The starting design was an 87-residue minibinder modelled against a bacterial AF1514 family protein.

Target sequence: MQNILVSITGTELDFDSARGMAFSLAEKGNKDTSLVAWHDGIKQKHSPCCVRCELGGRPGWEVYGENHQGRLMIIFNDRQYVFIHT

Starting binder sequence: MSEFEKLIKEFKALAKKFADILSKKDAKLIVTFRMIDPDGKESVEFPYYIKNLEDAEKVFKKLADLIDKFLKQGAEVTIKIEKIKKN

The two are predicted to dock like this:
Amino acid sequence: MQNILVSITGTELDFDSARGMAFSLAEKGNKDTSLVAWHDGIKQKHSPCCVRCELGGRPGWEVYGENHQGRLMIIFNDRQYVFIHT
Amino acid sequence: MSEFEKLIKEFKALAKKFADILSKKDAKLIVTFRMIDPDGKESVEFPYYIKNLEDAEKVFKKLADLIDKFLKQGAEVTIKIEKIKKN
Repeated sequence: MQNILVSITGTELDFDSARGMAFSLAEKGNKDTSLVAWHDGIKQKHSPCCVRCELGGRPGWEVYGENHQGRLMIIFNDRQYVFIHT
Repeated sequence: MSEFEKLIKEFKALAKKFADILSKKDAKLIVTFRMIDPDGKESVEFPYYIKNLEDAEKVFKKLADLIDKFLKQGAEVTIKIEKIKKN
């Protein structure tokens, strides 16, 4: 699974804007791309919501994404928002 | 010339073209792309002057094909958007 690191400063970044940017980055390499996991560090929420918070020192949503065909992980503002796409 | 070096040249040519177009405007978001190959570091910056995050999303769509090509070469991609001061 490859990473794209995005840093946005000097303005407020919301979840929906970050999700849209992540999708635009992911769809080029896979037109059928799906968002399989995400993390909202502001609201302290993640998807899937039922996975453990940590697995072997890693966030459970990250491990889930890797194990469910995650291809690309888009990381905003040092994990303020994270999206894992196929 | 490697595929990676060909992509770096293409990216630099595009960055120069857009920098010439966008150089005249007020404090906006500056988009910076950093490409790193396995043998060394290479950074290419696109100074886009945009008004808001909606414009940033449009810039990402314009560059998505090149980003995907770099990812396929195993490059690490870093994107920086920084609001700059008004003049």

The binder's third strand lay along a target strand, with V77, I79, I81 and K83 making backbone hydrogen bonds to target L5, S7 and T9. Its second helix covered the neighbouring surface: L53 met target I8, T11 and L13, F60 rested against target M21 and L25, and L71 reached target Q2 and I4.

Every structure and binding effect described here was computed, not measured. Each candidate carried replacements in the binder and was compared with its parent, the best design up to that point.

## Candidate 1: position 60

F60->M replaced the aromatic ring lying against target M21 and L25. Predicted binding improved, and this candidate became the parent. Methionine kept both partners, and binder E57 gained a hydrogen bond to target S24, although K83 lost its backbone bond to target T9. A flexible hydrophobic chain may have fitted this helix surface better than a rigid ring.

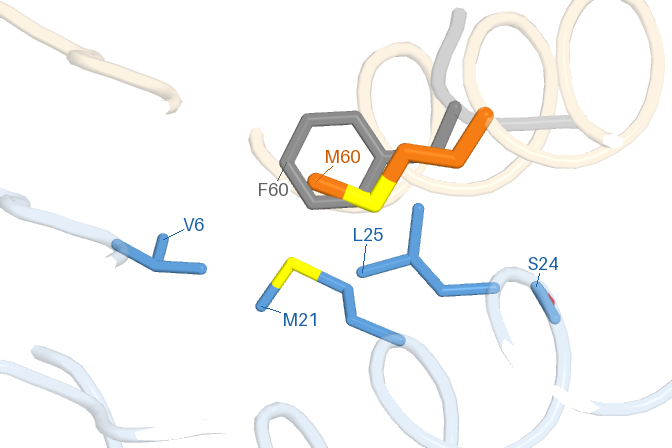
F60->M, with the old side chain in gray, the new one in orange, and target V6, M21, S24 and L25 in blue. The close-ups each come from a single predicted structure, whose polar contacts are dashed; a bond that most other predictions lack is treated as absent in the text.

## Candidate 2: a loop and the second helix

S23->D and K25->S changed loop residues with no steady target contact, while E57->S and D65->P changed the helix. E57 had touched target G20, M21 and S24, and D65 target K28.

The combination improved predicted binding, and all four replacements were carried forward. S57 only grazed the old partners, and P65 stayed against target K28. Binder K61 left target S24 for a salt bridge with target E27, and L53 reached target M21. These new contacts may explain the gain, but no single replacement can be credited.

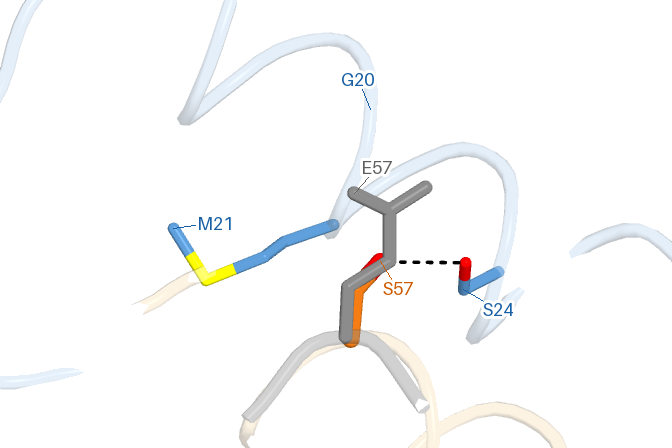
E57->S beside target G20, M21 and S24.

## Candidate 3: position 29

L29->F enlarged a first-strand residue touching target T11. Predicted binding was reduced, so the parent stayed. Phenylalanine still met T11, but binder L53 lost target I8 and T11. The ring may have disturbed this neighbouring packing, outweighing contacts gained along the third strand.

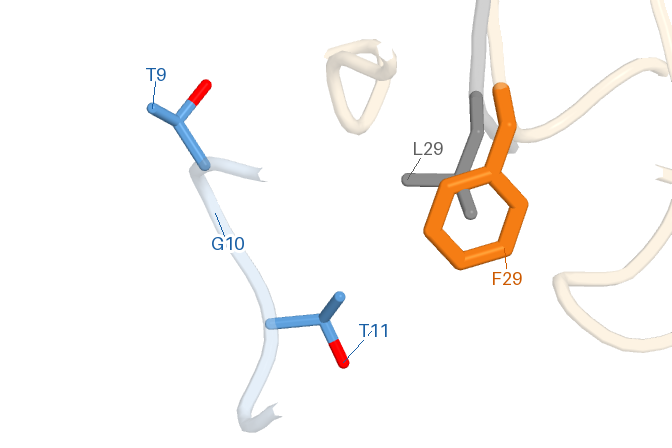
L29->F near target T9, G10 and T11.

## Candidate 4: positions 57, 65, 80 and 81

S57->F, P65->D, K80->L and I81->W came together. S57 had grazed target G20, M21 and S24, and K80 target S7; P65 had touched target K28, and the I81 side chain target I8.

Predicted binding fell sharply, and the set was dropped. F57 and L80 made fuller contact and W81 reached target M21, but binder K61 lost its salt bridge and A64 left target L25. The added bulk possibly shifted the helix.

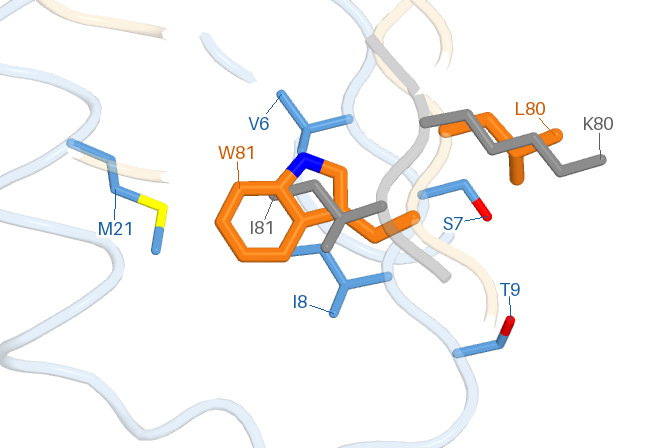
I81->W and K80->L with target V6, S7, I8, T9 and M21.

## Candidate 5: positions 29, 65, 68 and 83

The replacements were L29->Y, P65->N, D68->H and K83->M. In the parent, L29, P65 and K83 touched target T11, K28 and G10 respectively, and D68 formed a salt bridge with target R71.

Together they reduced predicted binding. H68 traded the salt bridge for hydrogen bonds to the backbone of target L25 and G29. As with the earlier ring at position 29, binder L53 lost target I8 and T11. Either loss could have contributed.

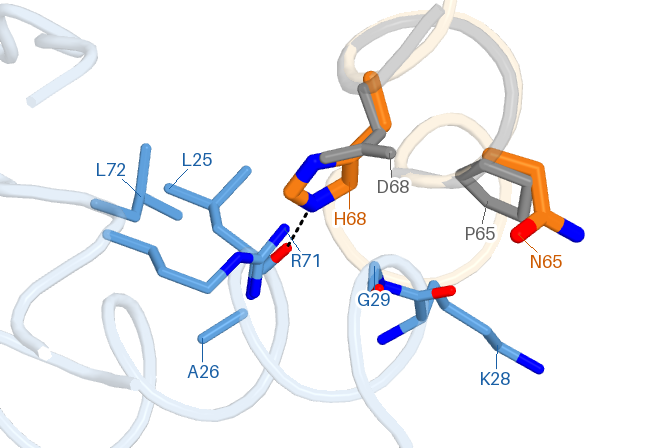
D68->H and P65->N with target L25, A26, K28, G29, R71 and L72.

## Candidate 6: position 53

L53->P altered the leucine resting against target I8, T11 and M21. The result was reduced predicted binding. Proline kept only T11, and binder K61 lost its salt bridge. The short ring probably could not cover the hydrophobic patch that leucine had reached.

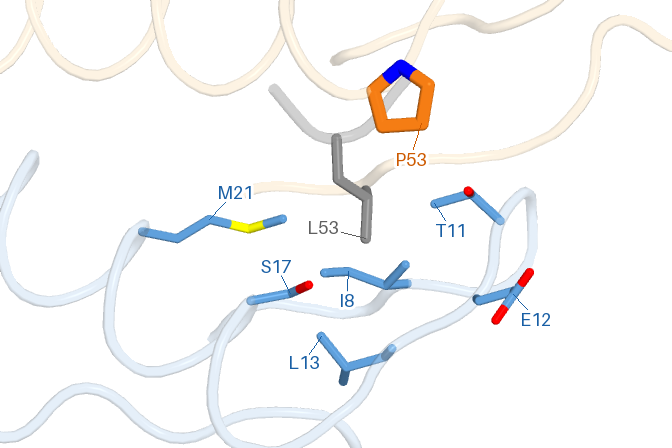
L53->P with target I8, T11, E12, L13, S17 and M21.

## Candidate 7: position 4

F4->Y added a hydroxyl to a first-helix residue with no lasting target contact. Predicted binding dropped. Tyrosine made no steady contact either, and the interface contacts did not explain the result.

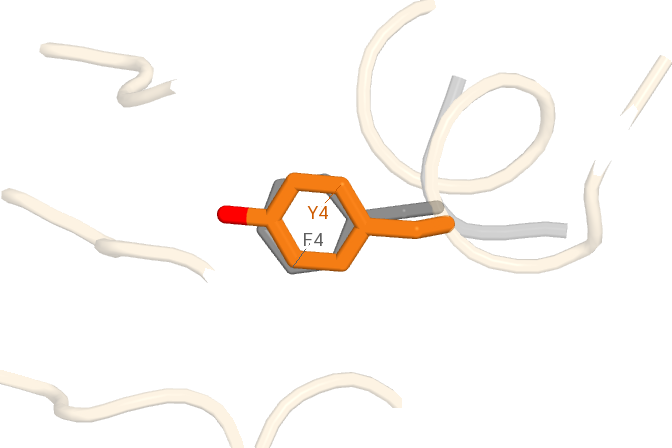
F4->Y, with no target residue close enough to be drawn.

## Candidate 8: position 60

M60->W put a double ring where methionine had met target M21 and L25. Predicted binding was greatly reduced. Tryptophan kept both, reached target V6 and hydrogen-bonded to the M21 backbone, yet binder L53 lost M21 and K61 lost its salt bridge. The large ring apparently gained contacts at its neighbours' expense.

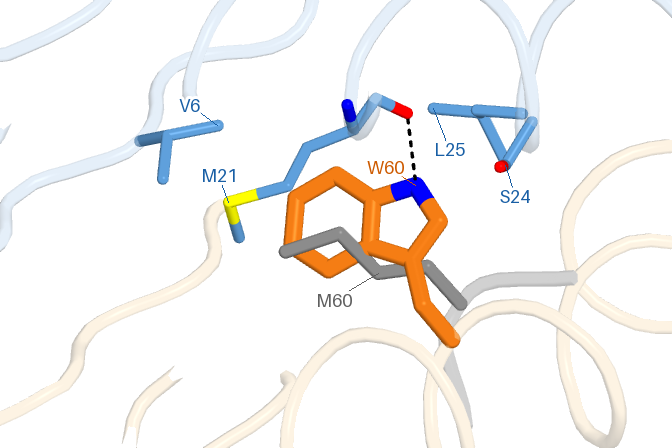
M60->W among target V6, M21, S24 and L25.

## Candidate 9: positions 68, 71, 81 and 83

This candidate combined D68->L, L71->E, I81->V and K83->R. The old side chains had met, in order, target R71, Q2 and I4, I8, and G10.

A large reduction in predicted binding followed. V81 and R83 added hydrogen bonds to target G10, but L68 could not form the salt bridge, and E71 lost target I4 and the backbone hydrogen bond to target Q2. Removing a paired charge and placing another near a hydrophobic residue were both plausible costs.

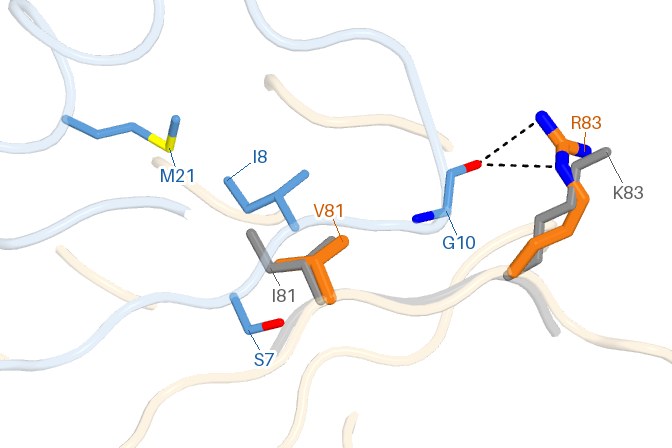
I81->V and K83->R with target S7, I8, G10 and M21.

## Candidate 10: positions 60, 61, 71 and 80

M60->L, K61->W, L71->Y and K80->Y were made at once. M60 had touched target M21 and L25, K61 target E27 and K28, L71 target Q2 and I4, and K80, faintly, target S7.

Predicted binding was much reduced. L60 kept its partners and Y80 settled against target S7, but Y71 lost target I4, and the salt bridges to target E27 and R71 disappeared. The new rings seemingly could not make up for these losses.

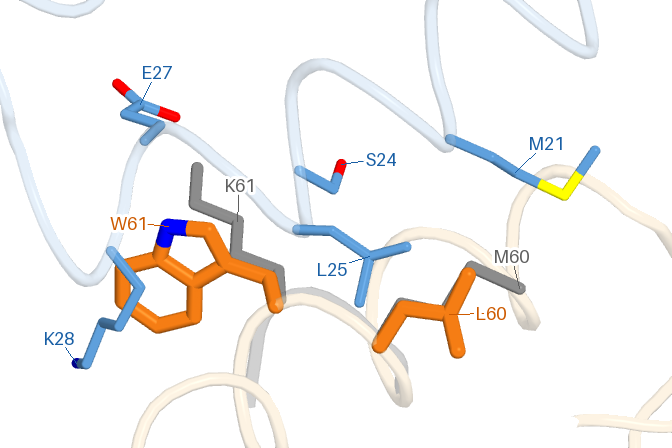
K61->W and M60->L with target M21, S24, L25, E27 and K28.

## Candidate 11: position 29

L29->T substituted a smaller, polar residue for the leucine beside target T11. This reduced predicted binding. Threonine held no steady target contact, and binder L53 lost target M21. Taken with the phenylalanine result, this suggested that leucine offered reach without crowding.

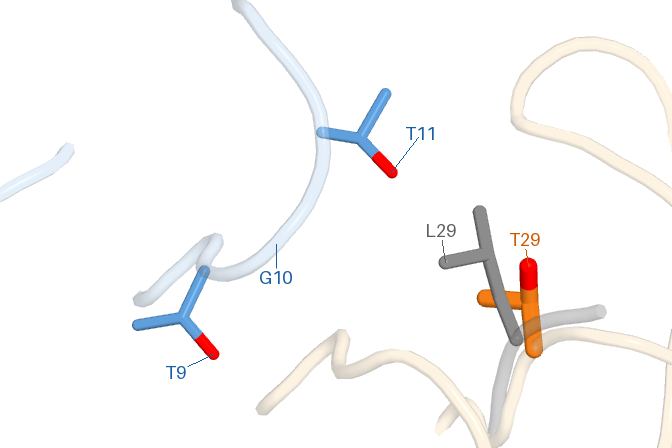
L29->T near target T9, G10 and T11.

## Candidate 12: position 79

I79->M changed a side chain seated against target I4, V6 and L25. Predicted binding declined. Methionine retained those partners and the backbone pairing, so the contacts gave no explanation. Isoleucine's beta-branched shape, which favors strands, may have mattered.

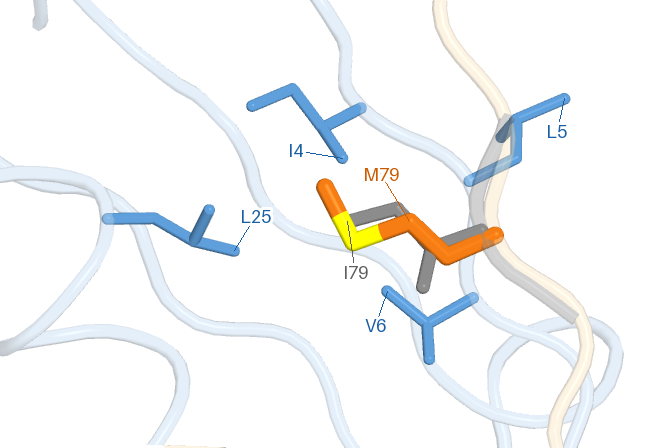
I79->M with target I4, L5, V6 and L25.

## Candidate 13: position 23

D23->S restored the starting residue at a loop position without steady target contact. Predicted binding was reduced, so aspartate stayed. Serine did not engage the target either, and binder K83 lost target G10. Any benefit from aspartate was presumably indirect.

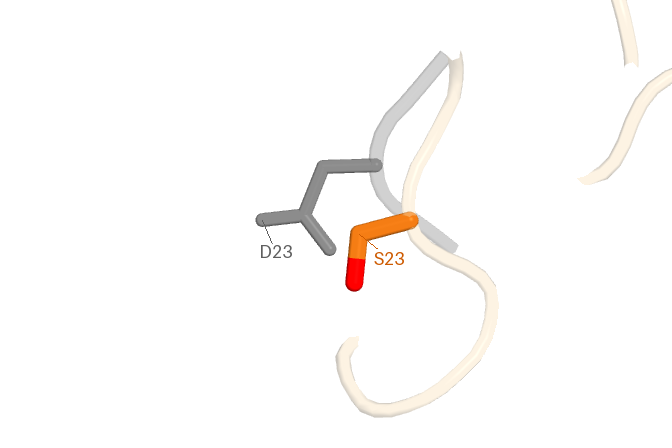
D23->S, with no target residue near enough to be shown.

## Candidate 14: position 80

K80->H replaced a lysine that only brushed target S7. Predicted binding was essentially unchanged, and the parent was kept. Histidine formed a hydrogen bond to S7, which may have offered little over bonding to water.

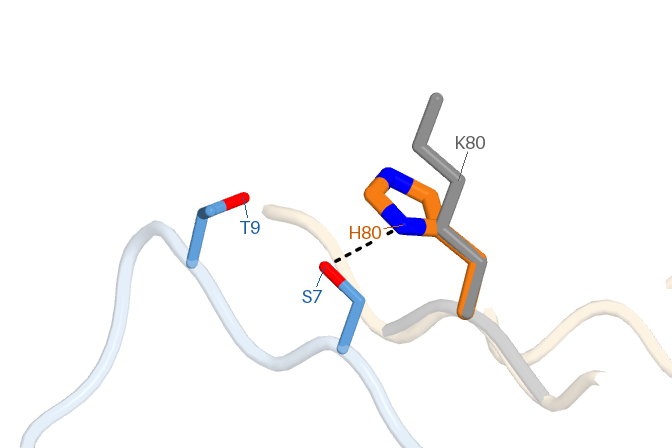
K80->H beside target S7 and T9.

## Candidate 15: positions 13, 14, 29 and 83

A13->E and L14->G, at first-helix sites without steady target contact, accompanied L29->G and K83->N. L29 had touched target T11, and K83 target G10.

Predicted binding dropped steeply. N83 gained a backbone bond to target T9, but G29 lost its contact and binder K61 its salt bridge. The glycines may also have loosened the binder's fold.

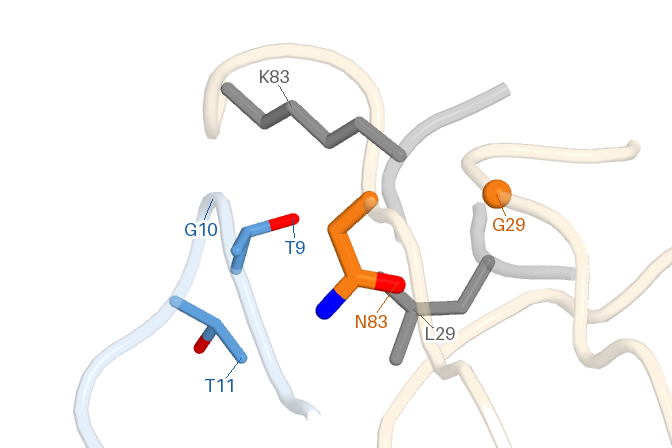
K83->N and L29->G with target T9, G10 and T11.

## Candidate 16: the third strand

V77->L, I79->T, E82->L and K83->H all fell on the pairing strand. V77 and I79 had covered target I4, V6 and L25 between them, E82 had grazed target T9, and K83 had touched target G10.

Predicted binding was strongly reduced. The binder could not be placed reliably, so new contacts could not be read. A polar threonine in the hydrophobic centre was one possible cause.

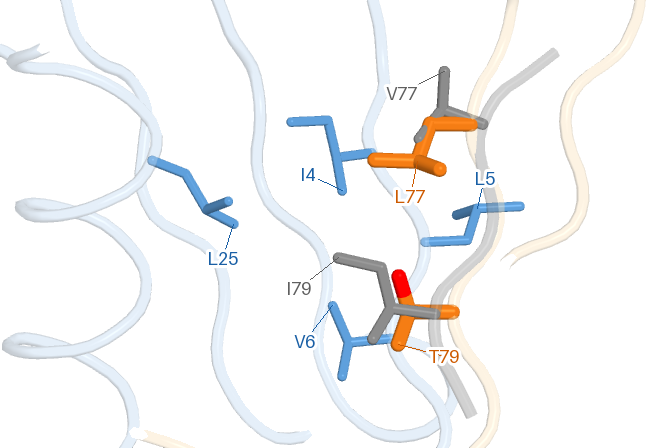
I79->T and V77->L with target I4, L5, V6 and L25.

## Candidate 17: position 71

L71->K put a charge where leucine had lain against target Q2 and I4. This alone greatly reduced predicted binding, and the binder's placement became uncertain. Leucine's fit against I4 was probably important, since glutamate and tyrosine had also lost that contact in candidates that fared poorly.

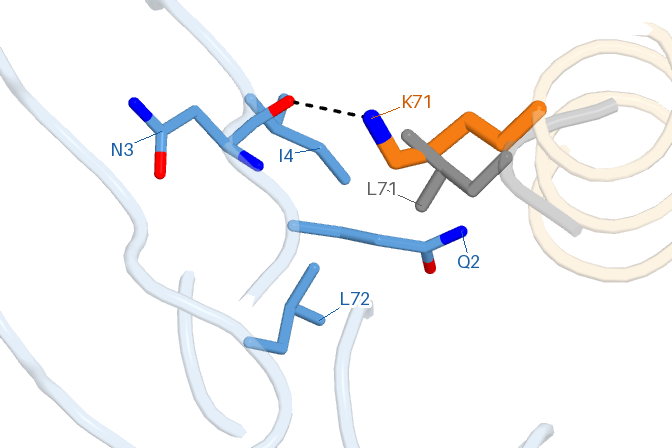
L71->K with target Q2, N3, I4 and L72.

## The best design and its lessons

Candidate 2 was the best overall, carrying S23->D, K25->S, E57->S, F60->M and D65->P. Its predicted binding was greatly improved over the start, and its interface was modelled with confidence.

Final binder sequence: MSEFEKLIKEFKALAKKFADILDKSDAKLIVTFRMIDPDGKESVEFPYYIKNLEDASKVMKKLAPLIDKFLKQGAEVTIKIEKIKKN

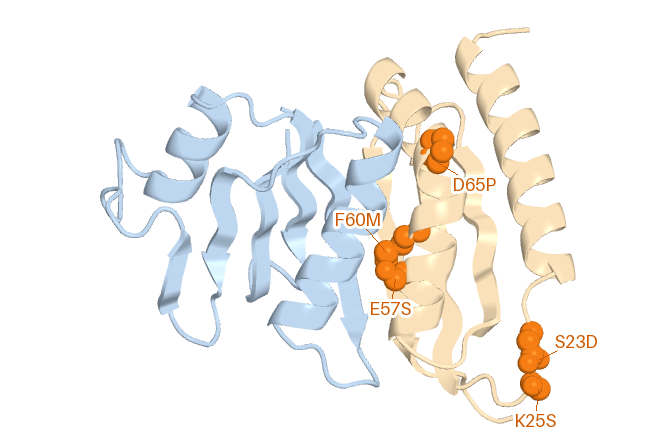
The final complex, with the target in pale blue, the binder in pale orange and side chains that differ from the start as orange spheres.

The predictions favored a binder strand paired with target L5, S7 and T9, with beta-branched V77, I79 and I81 covering target I4, V6 and I8. Beside it they favored medium-sized hydrophobic side chains: L29 at target T11, L53 at target I8 and M21, flexible M60 at target M21 and L25, and L71 at target I4. Positive K61 and negative D68 complemented target E27 and R71, although neither was replaced alone.

They disfavored aromatic rings at binder positions 29 and 60, shorter side chains at 29 and 53, and a charge at 71. Extra contacts did not help predicted binding when they came at the cost of this hydrophobic packing or the salt bridges.